The target is a HEPN domain-containing protein from Rhizobiaceae.

Target sequence: MDLAHPDQSAKVRDILALATQYRDAAVKLGEGVSKPNHIPRRLLALHSIELYLNALLLAKGIDQKTICGFEHDLGERTRIAVNAGLVLRSRTAEHLATLSRNREYIVIRYGPVPTAKLSQINRVMATLDEVSKRVRRMLRAT

Starting binder sequence: MSREFTDEELVRLLLRFINYLESLISPGERPAYEALLDEMAEAFGPDSPGIQRLIDSSRRRLRQ

Computed backbone of the complex, before any changes:
């Protein structure tokens, strides 16, 4: 496993820190509130997932310009991350592909009241939990 | 990192997030983005004046 590129290790750490801040904000936003339609929480969680995957791809030598070219496609990021050694449960990998296929990470296009069914927020948070743990495990040596 | 997540830290994070979203939206997406801002304002409520000001600033930028 190739660790972070020397000139990119600080950037990887910064992206991991930012991803963690978004995860913590998504968790905090859900505390003490039983509102099932949590569009802001969902967006924060999806952005956190994207940043965790970005940090992994960057650490594996994929340059930032290439990563930006994926726009917000979590499915493409996941495919490349798995090819680089990320181990995910099949349910989690499938959920990430579904998020991309249904464009759930671009909820703006569907408005604040979704016209199509979105993943349950608990499933989004579970996927975030696994991605964060697996990415941090792979990057622990950095 | 501390387990504490202060209101000021949350405001800074959300400012960064809103700037990111503004850089992505197209003119056709403005109504959906305004609806998202309304939902954010409702979700955070009146107890978050820093966040409310942040949302209002984004609304003003979109009207221009």
């Amino acid at each position: 496993m190739d660790l972070a590129h020397p000139d990119q290790s600080a950037k990887v750490r910064d992206i991991l820190a930012l991803a963690t801040q978004y995860r913590d904000a998504a968790v905090k936003l859900g505390e003490g509130v039983s509102k099932p339609n949590h569009i802001p929480r969902r967006l924060l969680a999806l952005h956190s997932i994207e940043l965790y995957l970005n940090a992994l791809l960057l650490a594996k030598g994929i340059d930032q310009k290439t990563i930006c070219g994926f726009e917000h496609d979590l499915g493409e990021r996941t495919r490349i991350a798995v090819n680089a050694g990320l181990v995910l449960r099949s349910r989690t990998a499938e959920h990430l592909a579904t998020l991309s296929r249904n464009r759930e990470y671009i909820v703006i296009r569907y408005g604040p009241v979704p016209t199509a069914k979105l993943s349950q927020i608990n499933r989004v948070m579970a996927t975030l939990d696994e991605v964060s743990k697996r990415v941090r495990r792979m990057l622990r040596a950095t | 990192m501390s387990r504490e997540f202060t209101d000021e830290e949350l405001v800074r994070l959300l400012l960064r997030f809103i700037n990111y979203l503004e850089s992505l939206i197209s003119p056709g997406e403005r109504p959906a983005y305004e609806a998202l801002l309304d939902e954010m304002a409702e979700a955070f409520g009146p107890d978050s004046p820093g966040i409310q000001r942040l949302i209002d600033s984004s609304r003003r930028r979109l009207r221009q």

All structures and binding changes described here were computed from predicted interfaces, and none was measured.

The first step applied F5D/Y20Q/A35W/E39Y to the starting design, the initial reference. Binder F5 had rested on target D24, A25 and K28, and Y20 lay against H47 and H72, hydrogen bonding to the latter. A35 grazed target P112, while E39 touched I39 and P40. The takeaway for this set was that predicted binding deteriorated. The variant could not be placed reliably on the target. Losing two aromatic contacts while adding bulk elsewhere may have been costly, but no single mutation could be blamed.

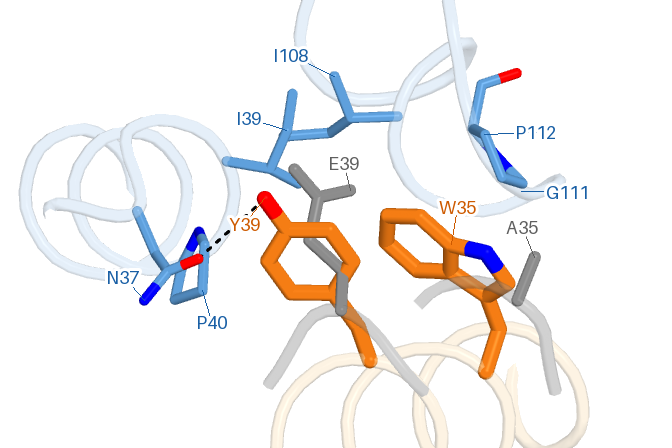
E39Y and A35W near target N37, I39, P40, I108, G111 and P112, with old side chains in gray, new ones in orange and target residues in blue. Each close-up shows one of several predicted models, with close polar atoms joined by dashes; some don't hold up in repeat predictions, and the text doesn't count them.

Step two, R16G, removed a side chain in the binder's first helix that had leaned on target L18. The modelled interaction with the target suffered, and no trustworthy pose emerged. Glycine offers nothing to cover a leucine and tends to loosen helices, either of which could have mattered.

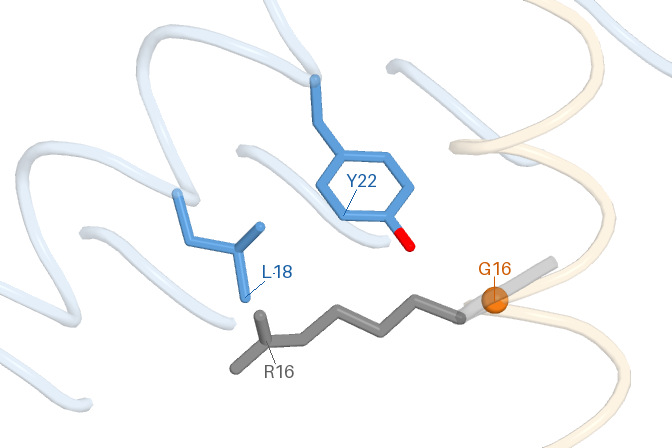
R16G beside target L18 and Y22.

Step three tried R16L, offering target L18 a hydrophobic partner in place of the same arginine. This mutation weakened predicted binding and left the binder's position uncertain. Leucine suits helices well, so helix stability alone seemed an unlikely explanation at this site. Arginine's reach or charge may have been what was missing.

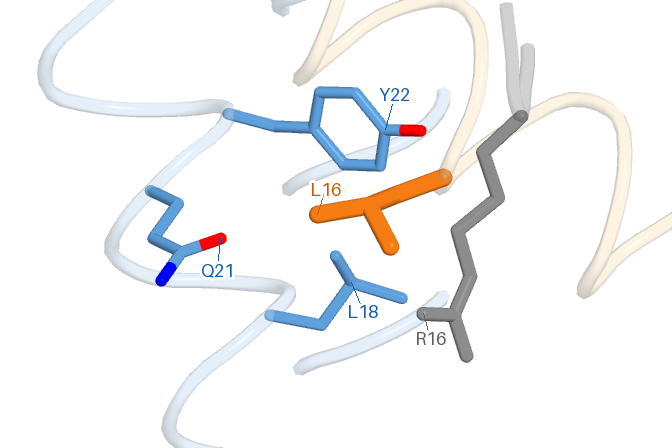
R16L with target L18, Q21 and Y22.

Step four made L13F, enlarging a first-helix residue that sat against target Q21 and Y22. The sequence containing L13F was predicted to bind more loosely, with no dependable arrangement of the complex. A rigid ring may have been too bulky for the space that leucine occupied.

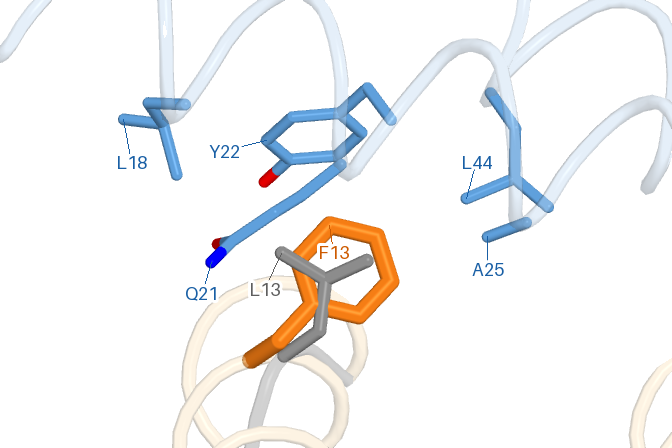
L13F among target L18, Q21, Y22, A25 and L44.

Step five tested E39Y alone, where glutamate in the binder's second helix had touched target I39 and P40. Relative to the reference, it weakened the computed association, and the binder found no convincing placement. Although those target residues are nonpolar, the site may have favored a smaller or acidic side chain.

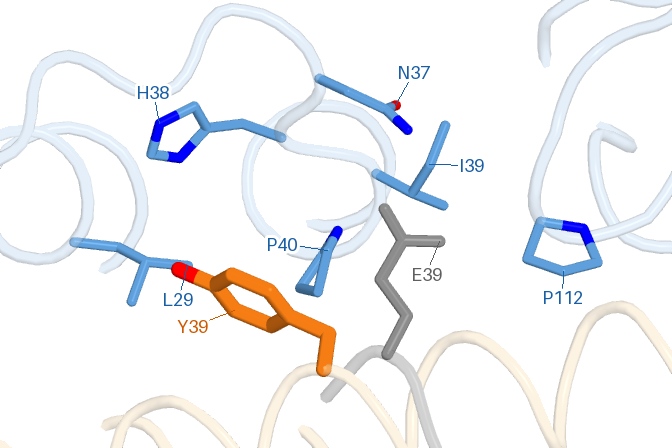
E39Y laid onto the earlier design's pose, near target N37, I39 and P40.

Step six, R16V, put a short, branched side chain in place of the arginine contacting target L18. Predicted binding deteriorated, and the pose was unreliable. Glycine, leucine and valine all lack arginine's long stem and charged tip, which suggested that one or both mattered here.

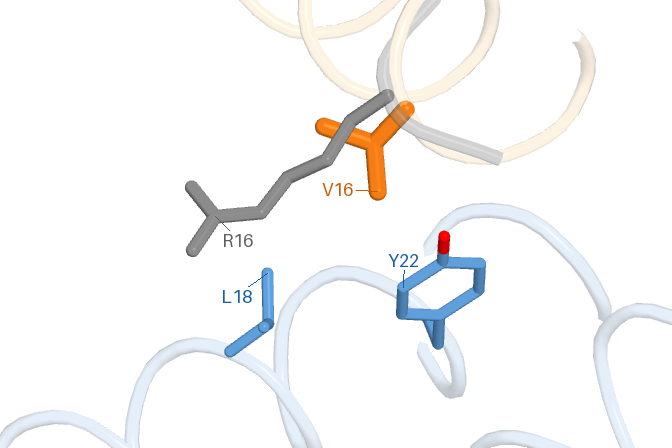
R16V next to target L18 and Y22.

Step seven introduced A32T in the second helix, where alanine had only brushed target I108 and G111. The predicted interaction suffered, and the complex could not be modelled with confidence. Threonine branches close to the backbone, so it may have crowded a close approach or strained the helix.

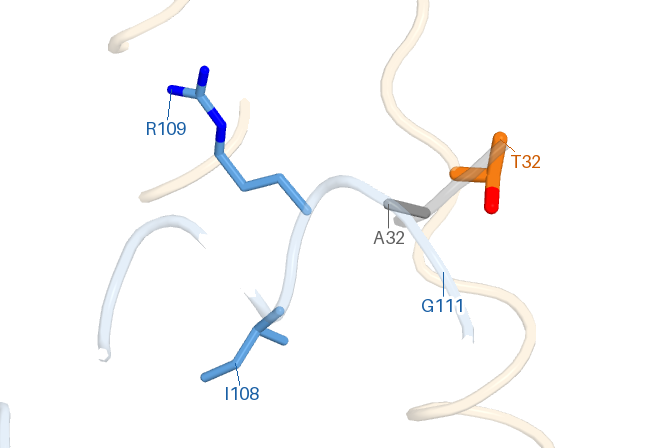
A32T facing target I108, R109 and G111.

Step eight made S26R in the loop between the first two helices, where serine had no lasting contact with the target. The mutation strengthened predicted binding, and this variant became the reference. The binder shifted, so that its E39 gained a backbone hydrogen bond to target N37 and its F44 met target P40. R26 itself lay near target R103, a pairing of like charges that did not explain the gain. The benefit probably came indirectly, through the altered pose.

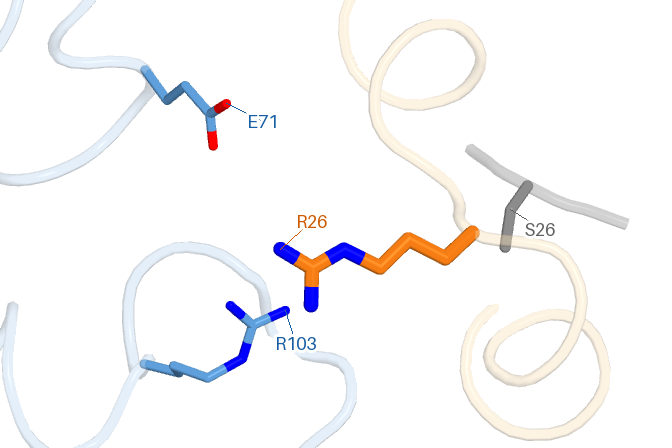
S26R with target E71 and R103.

Step nine combined F17M/R26K/E29R/E39Q. Binder F17 had nestled among target Y22, L43, L44 and H47, and R26 was near R103. E29 formed a salt bridge with that same target arginine, while E39 hydrogen bonded to N37 and touched I39. This sequence was predicted to bind far more loosely and had no credible pose. Removing a central ring and turning a salt bridge into a repulsion were both plausible causes, though the step could not separate them.

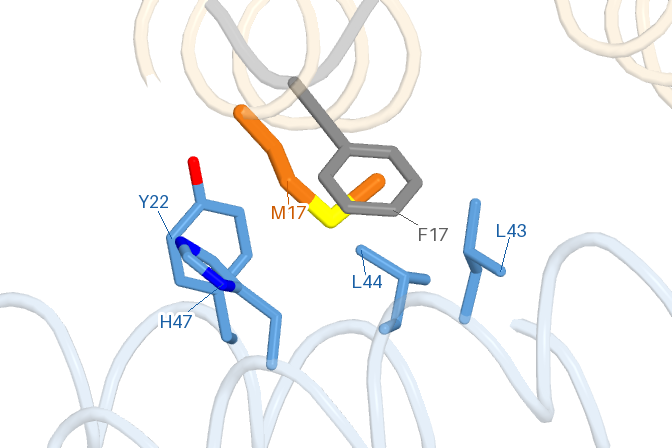
F17M among target Y22, L43, L44 and H47.

Step ten, L13Q, made the binder residue lying against target Q21 and Y22 polar. Relative to the reference, it greatly weakened the modelled association, leaving the placement unresolved. An amide is costly to bury without hydrogen-bond partners. Together with L13F, this suggested that the site needed a nonpolar side chain of moderate size.

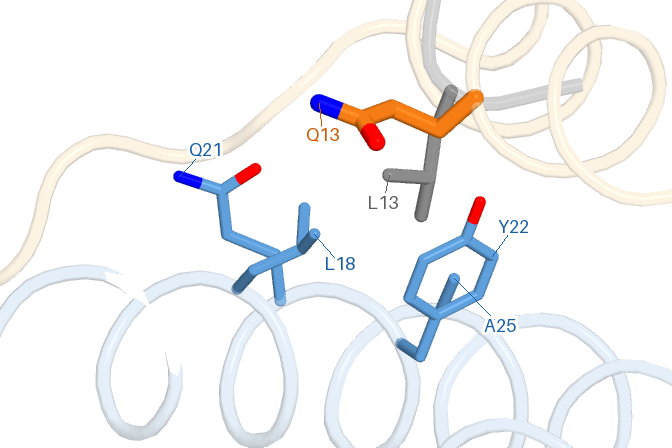
L13Q laid onto the earlier design's pose, with target L18, Q21, Y22 and A25.

Step eleven tried F5R in the binder's N-terminal loop. The phenylalanine had covered target Q21, D24, A25 and K28, with a backbone hydrogen bond to K28. Predicted binding deteriorated sharply, and no reliable complex was obtained. Arginine might in principle pair with D24, but it would also bring positive charge near K28. The ring's cover over A25 and the neighboring side-chain stems was probably worth more.

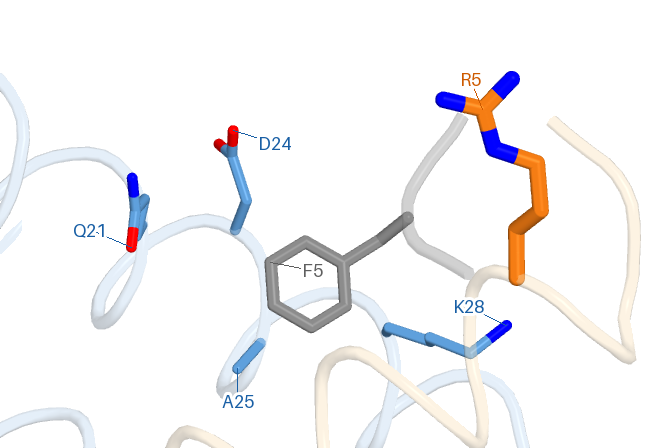
F5R laid onto the earlier design's pose, against target Q21, D24, A25 and K28.

Step twelve made M40F in the second helix, where methionine had rested on target P40. The computed interaction benefited, and M40F was carried forward. F40 kept the proline contact, while binder I25, E29 and E39 gained contacts with target I108, R109 and P40, respectively. Binder F5 lost its packing against K28, and E39 lost its backbone bond to N37 and its contact with I39. Aromatic rings stack well on proline, so phenylalanine may have given a firmer seat than flexible methionine.

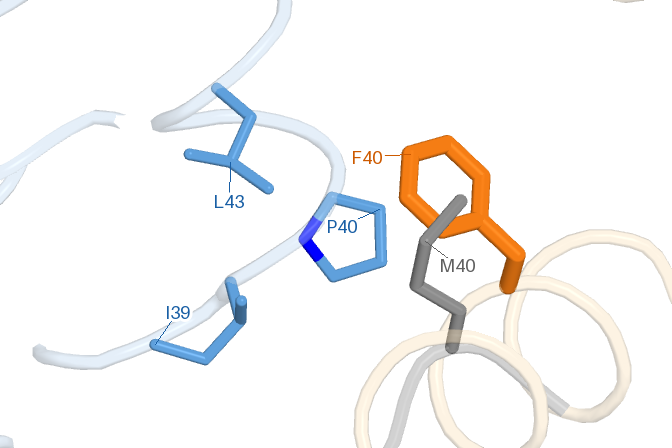
M40F beside target I39, P40 and L43.

Step thirteen, E39D, shortened the acidic residue that now touched only target P40. It left predicted binding about as it was, and the reference stayed. D39 hydrogen bonded to target N37 and contacted N37, I39 and P40. Binder E29 gained a salt bridge with R103 but lost its packing on R109, and I25 left I108. The gains and losses apparently cancelled.

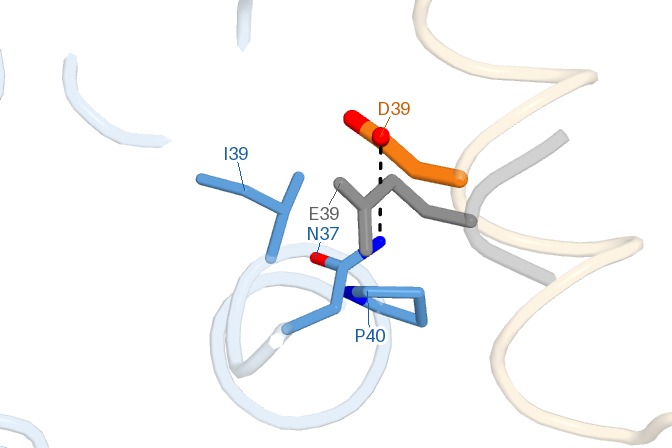
E39D near target N37, I39 and P40.

Step fourteen made L14I in the first helix, where leucine by now only skimmed target L44. The sequence containing L14I was predicted to bind more tightly and became the reference. I14 made proper contact with L44. Since the two side chains have the same size and similar hydrophobicity, the likely reason was shape, with isoleucine's branch better placed to meet the target.

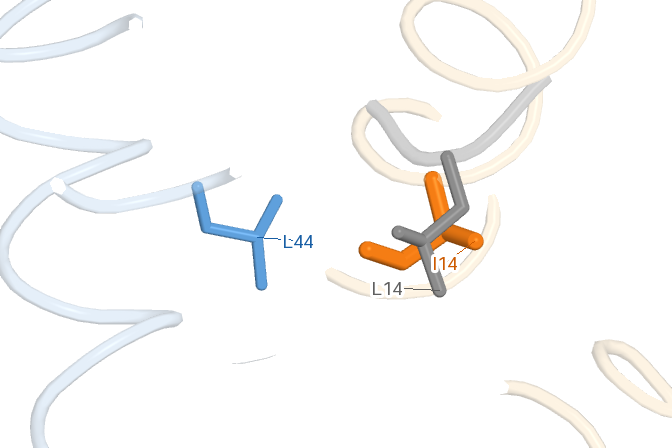
L14I with target L44.

Step fifteen returned to L13F in this newer background, where leucine still lay against target Q21 and Y22. Relative to the reference, it weakened the predicted association. This time a pose was available, and it had shifted. F13 reached target L18 and A25 as well as its old partners, binder F5 and D7 engaged K28, and L10 met A25. However, binder R16 lost L18 and E29 lost its packing on R109. The larger ring seemed to win local contacts by pushing the binder out of a better overall fit.

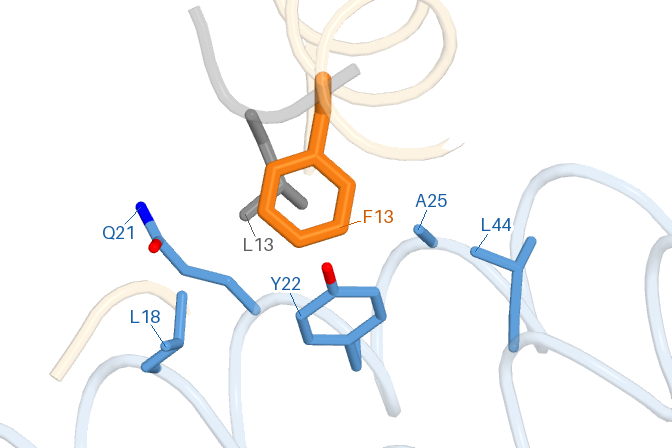
L13F surrounded by target L18, Q21, Y22, A25 and L44.

Step sixteen tested F40R, replacing the binder ring that sat on target P40. Predicted binding deteriorated severely, and the binder's location became uncertain. Arginine would put a charge against a largely nonpolar patch that had accepted methionine and preferred phenylalanine, which probably accounted for the loss.

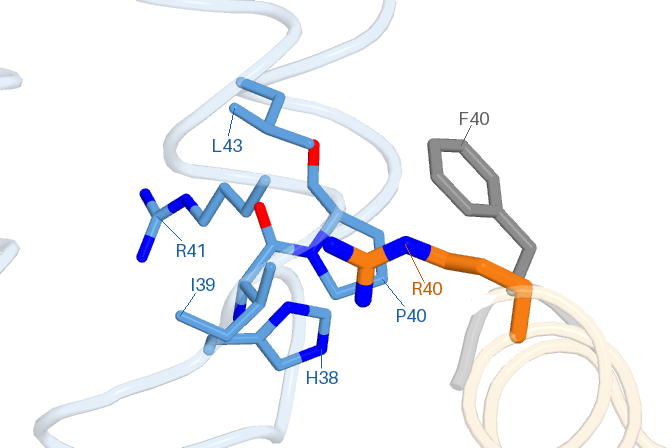
F40R laid onto the earlier design's pose, near target I39, P40, R41 and L43.

Step seventeen combined Y20K/P31E/I51V/S57A. Binder Y20 at this point touched only target H47. P31 in the second helix, and I51 and S57 in the third, had no persistent target contacts. The modelled interaction benefited, and all four mutations were kept. K20 reached both H47 and H72, while the other three stayed clear of the target. At the N-terminus, binder S2 gained a hydrogen bond to target E31 and R3 a salt bridge with D24, although F5 lost Q21 and A32 lost G111. Lysine's reach may have helped, as may better helix formation after replacing proline and serine, but none of the mutations was tested alone.

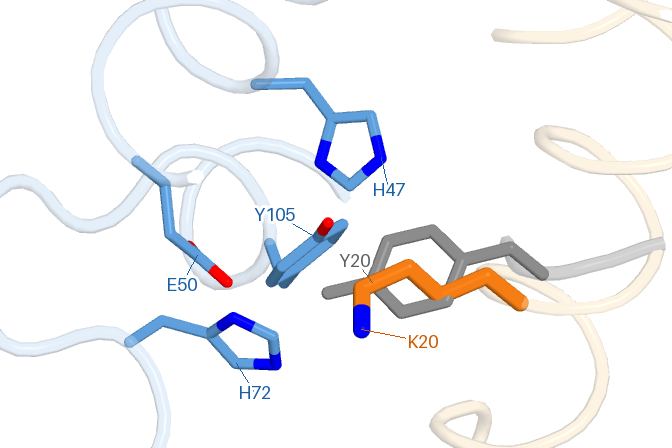
Y20K with target H47, E50, H72 and Y105.

Step eighteen tried E39D on this reference, where glutamate again touched target P40. The mutation left predicted binding essentially unchanged and was not kept. D39 hydrogen bonded to target N37 and touched N37 and P40, but binder A32 lost R109 and R26 came near the like charge of R103. As before, an extra hydrogen bond seemed to be offset elsewhere.

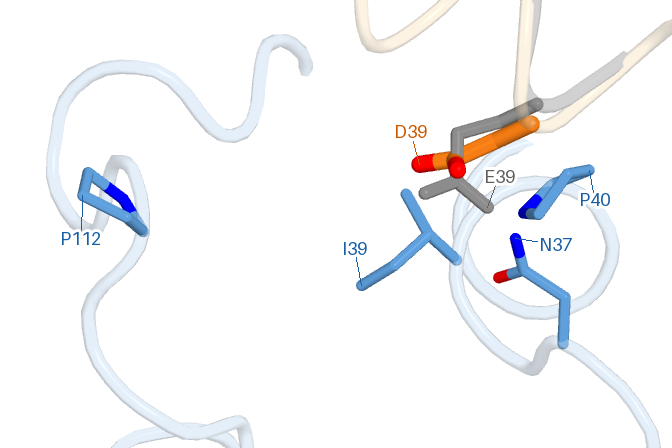
E39D beside target N37, I39, P40 and P112.

The best design was therefore the one from step seventeen, carrying L14I/Y20K/S26R/P31E/M40F/I51V/S57A. Its interface was modelled with confidence, and it was predicted to bind far better than the starting design.

Final binder sequence: MSREFTDEELVRLILRFINKLESLIRPGEREAYEALLDEFAEAFGPDSPGVQRLIDASRRRLRQ

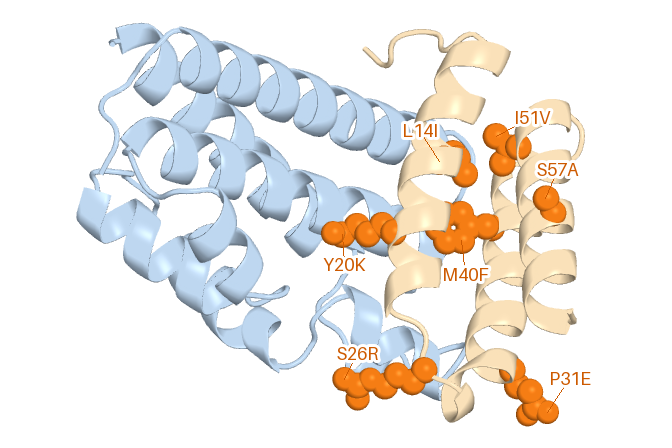
The whole final complex, with the target in pale blue, the binder in pale orange and side chains that differ from the start as orange spheres.

For this target, the predictions favored a nonpolar core supplied by two binder helices and the N-terminal loop. It called for phenylalanine at binder position 5 over target D24, A25 and K28, leucine at 13 against Q21 and Y22, and phenylalanine at 40 on P40, L43 and L44. Isoleucine was preferred to leucine at 14, although its contact with L44 was not evident in the final model. Binder F17, set among target Y22, L43, L44 and H47, also looked central but was never changed alone. Binder L24, L36 and F44 extended the nonpolar surface without being tested.

Around that core, the predictions favored arginine at 16 beside target L18, a small alanine at 32 against I108 and R109, and either acidic residue at 39. Arginine at 26 seemed to help indirectly, while lysine at 20 was supported only as part of a group. In the final model, binder R3, E29 and E42 formed salt bridges with target D24, R109 and K35, respectively. The changes to avoid, by these predictions, were arginine at 5 or 40, a polar or bulkier residue at 13, shorter uncharged residues at 16, threonine at 32 and tyrosine at 39. Added contacts were worth having only when the rest of the binder kept its fit.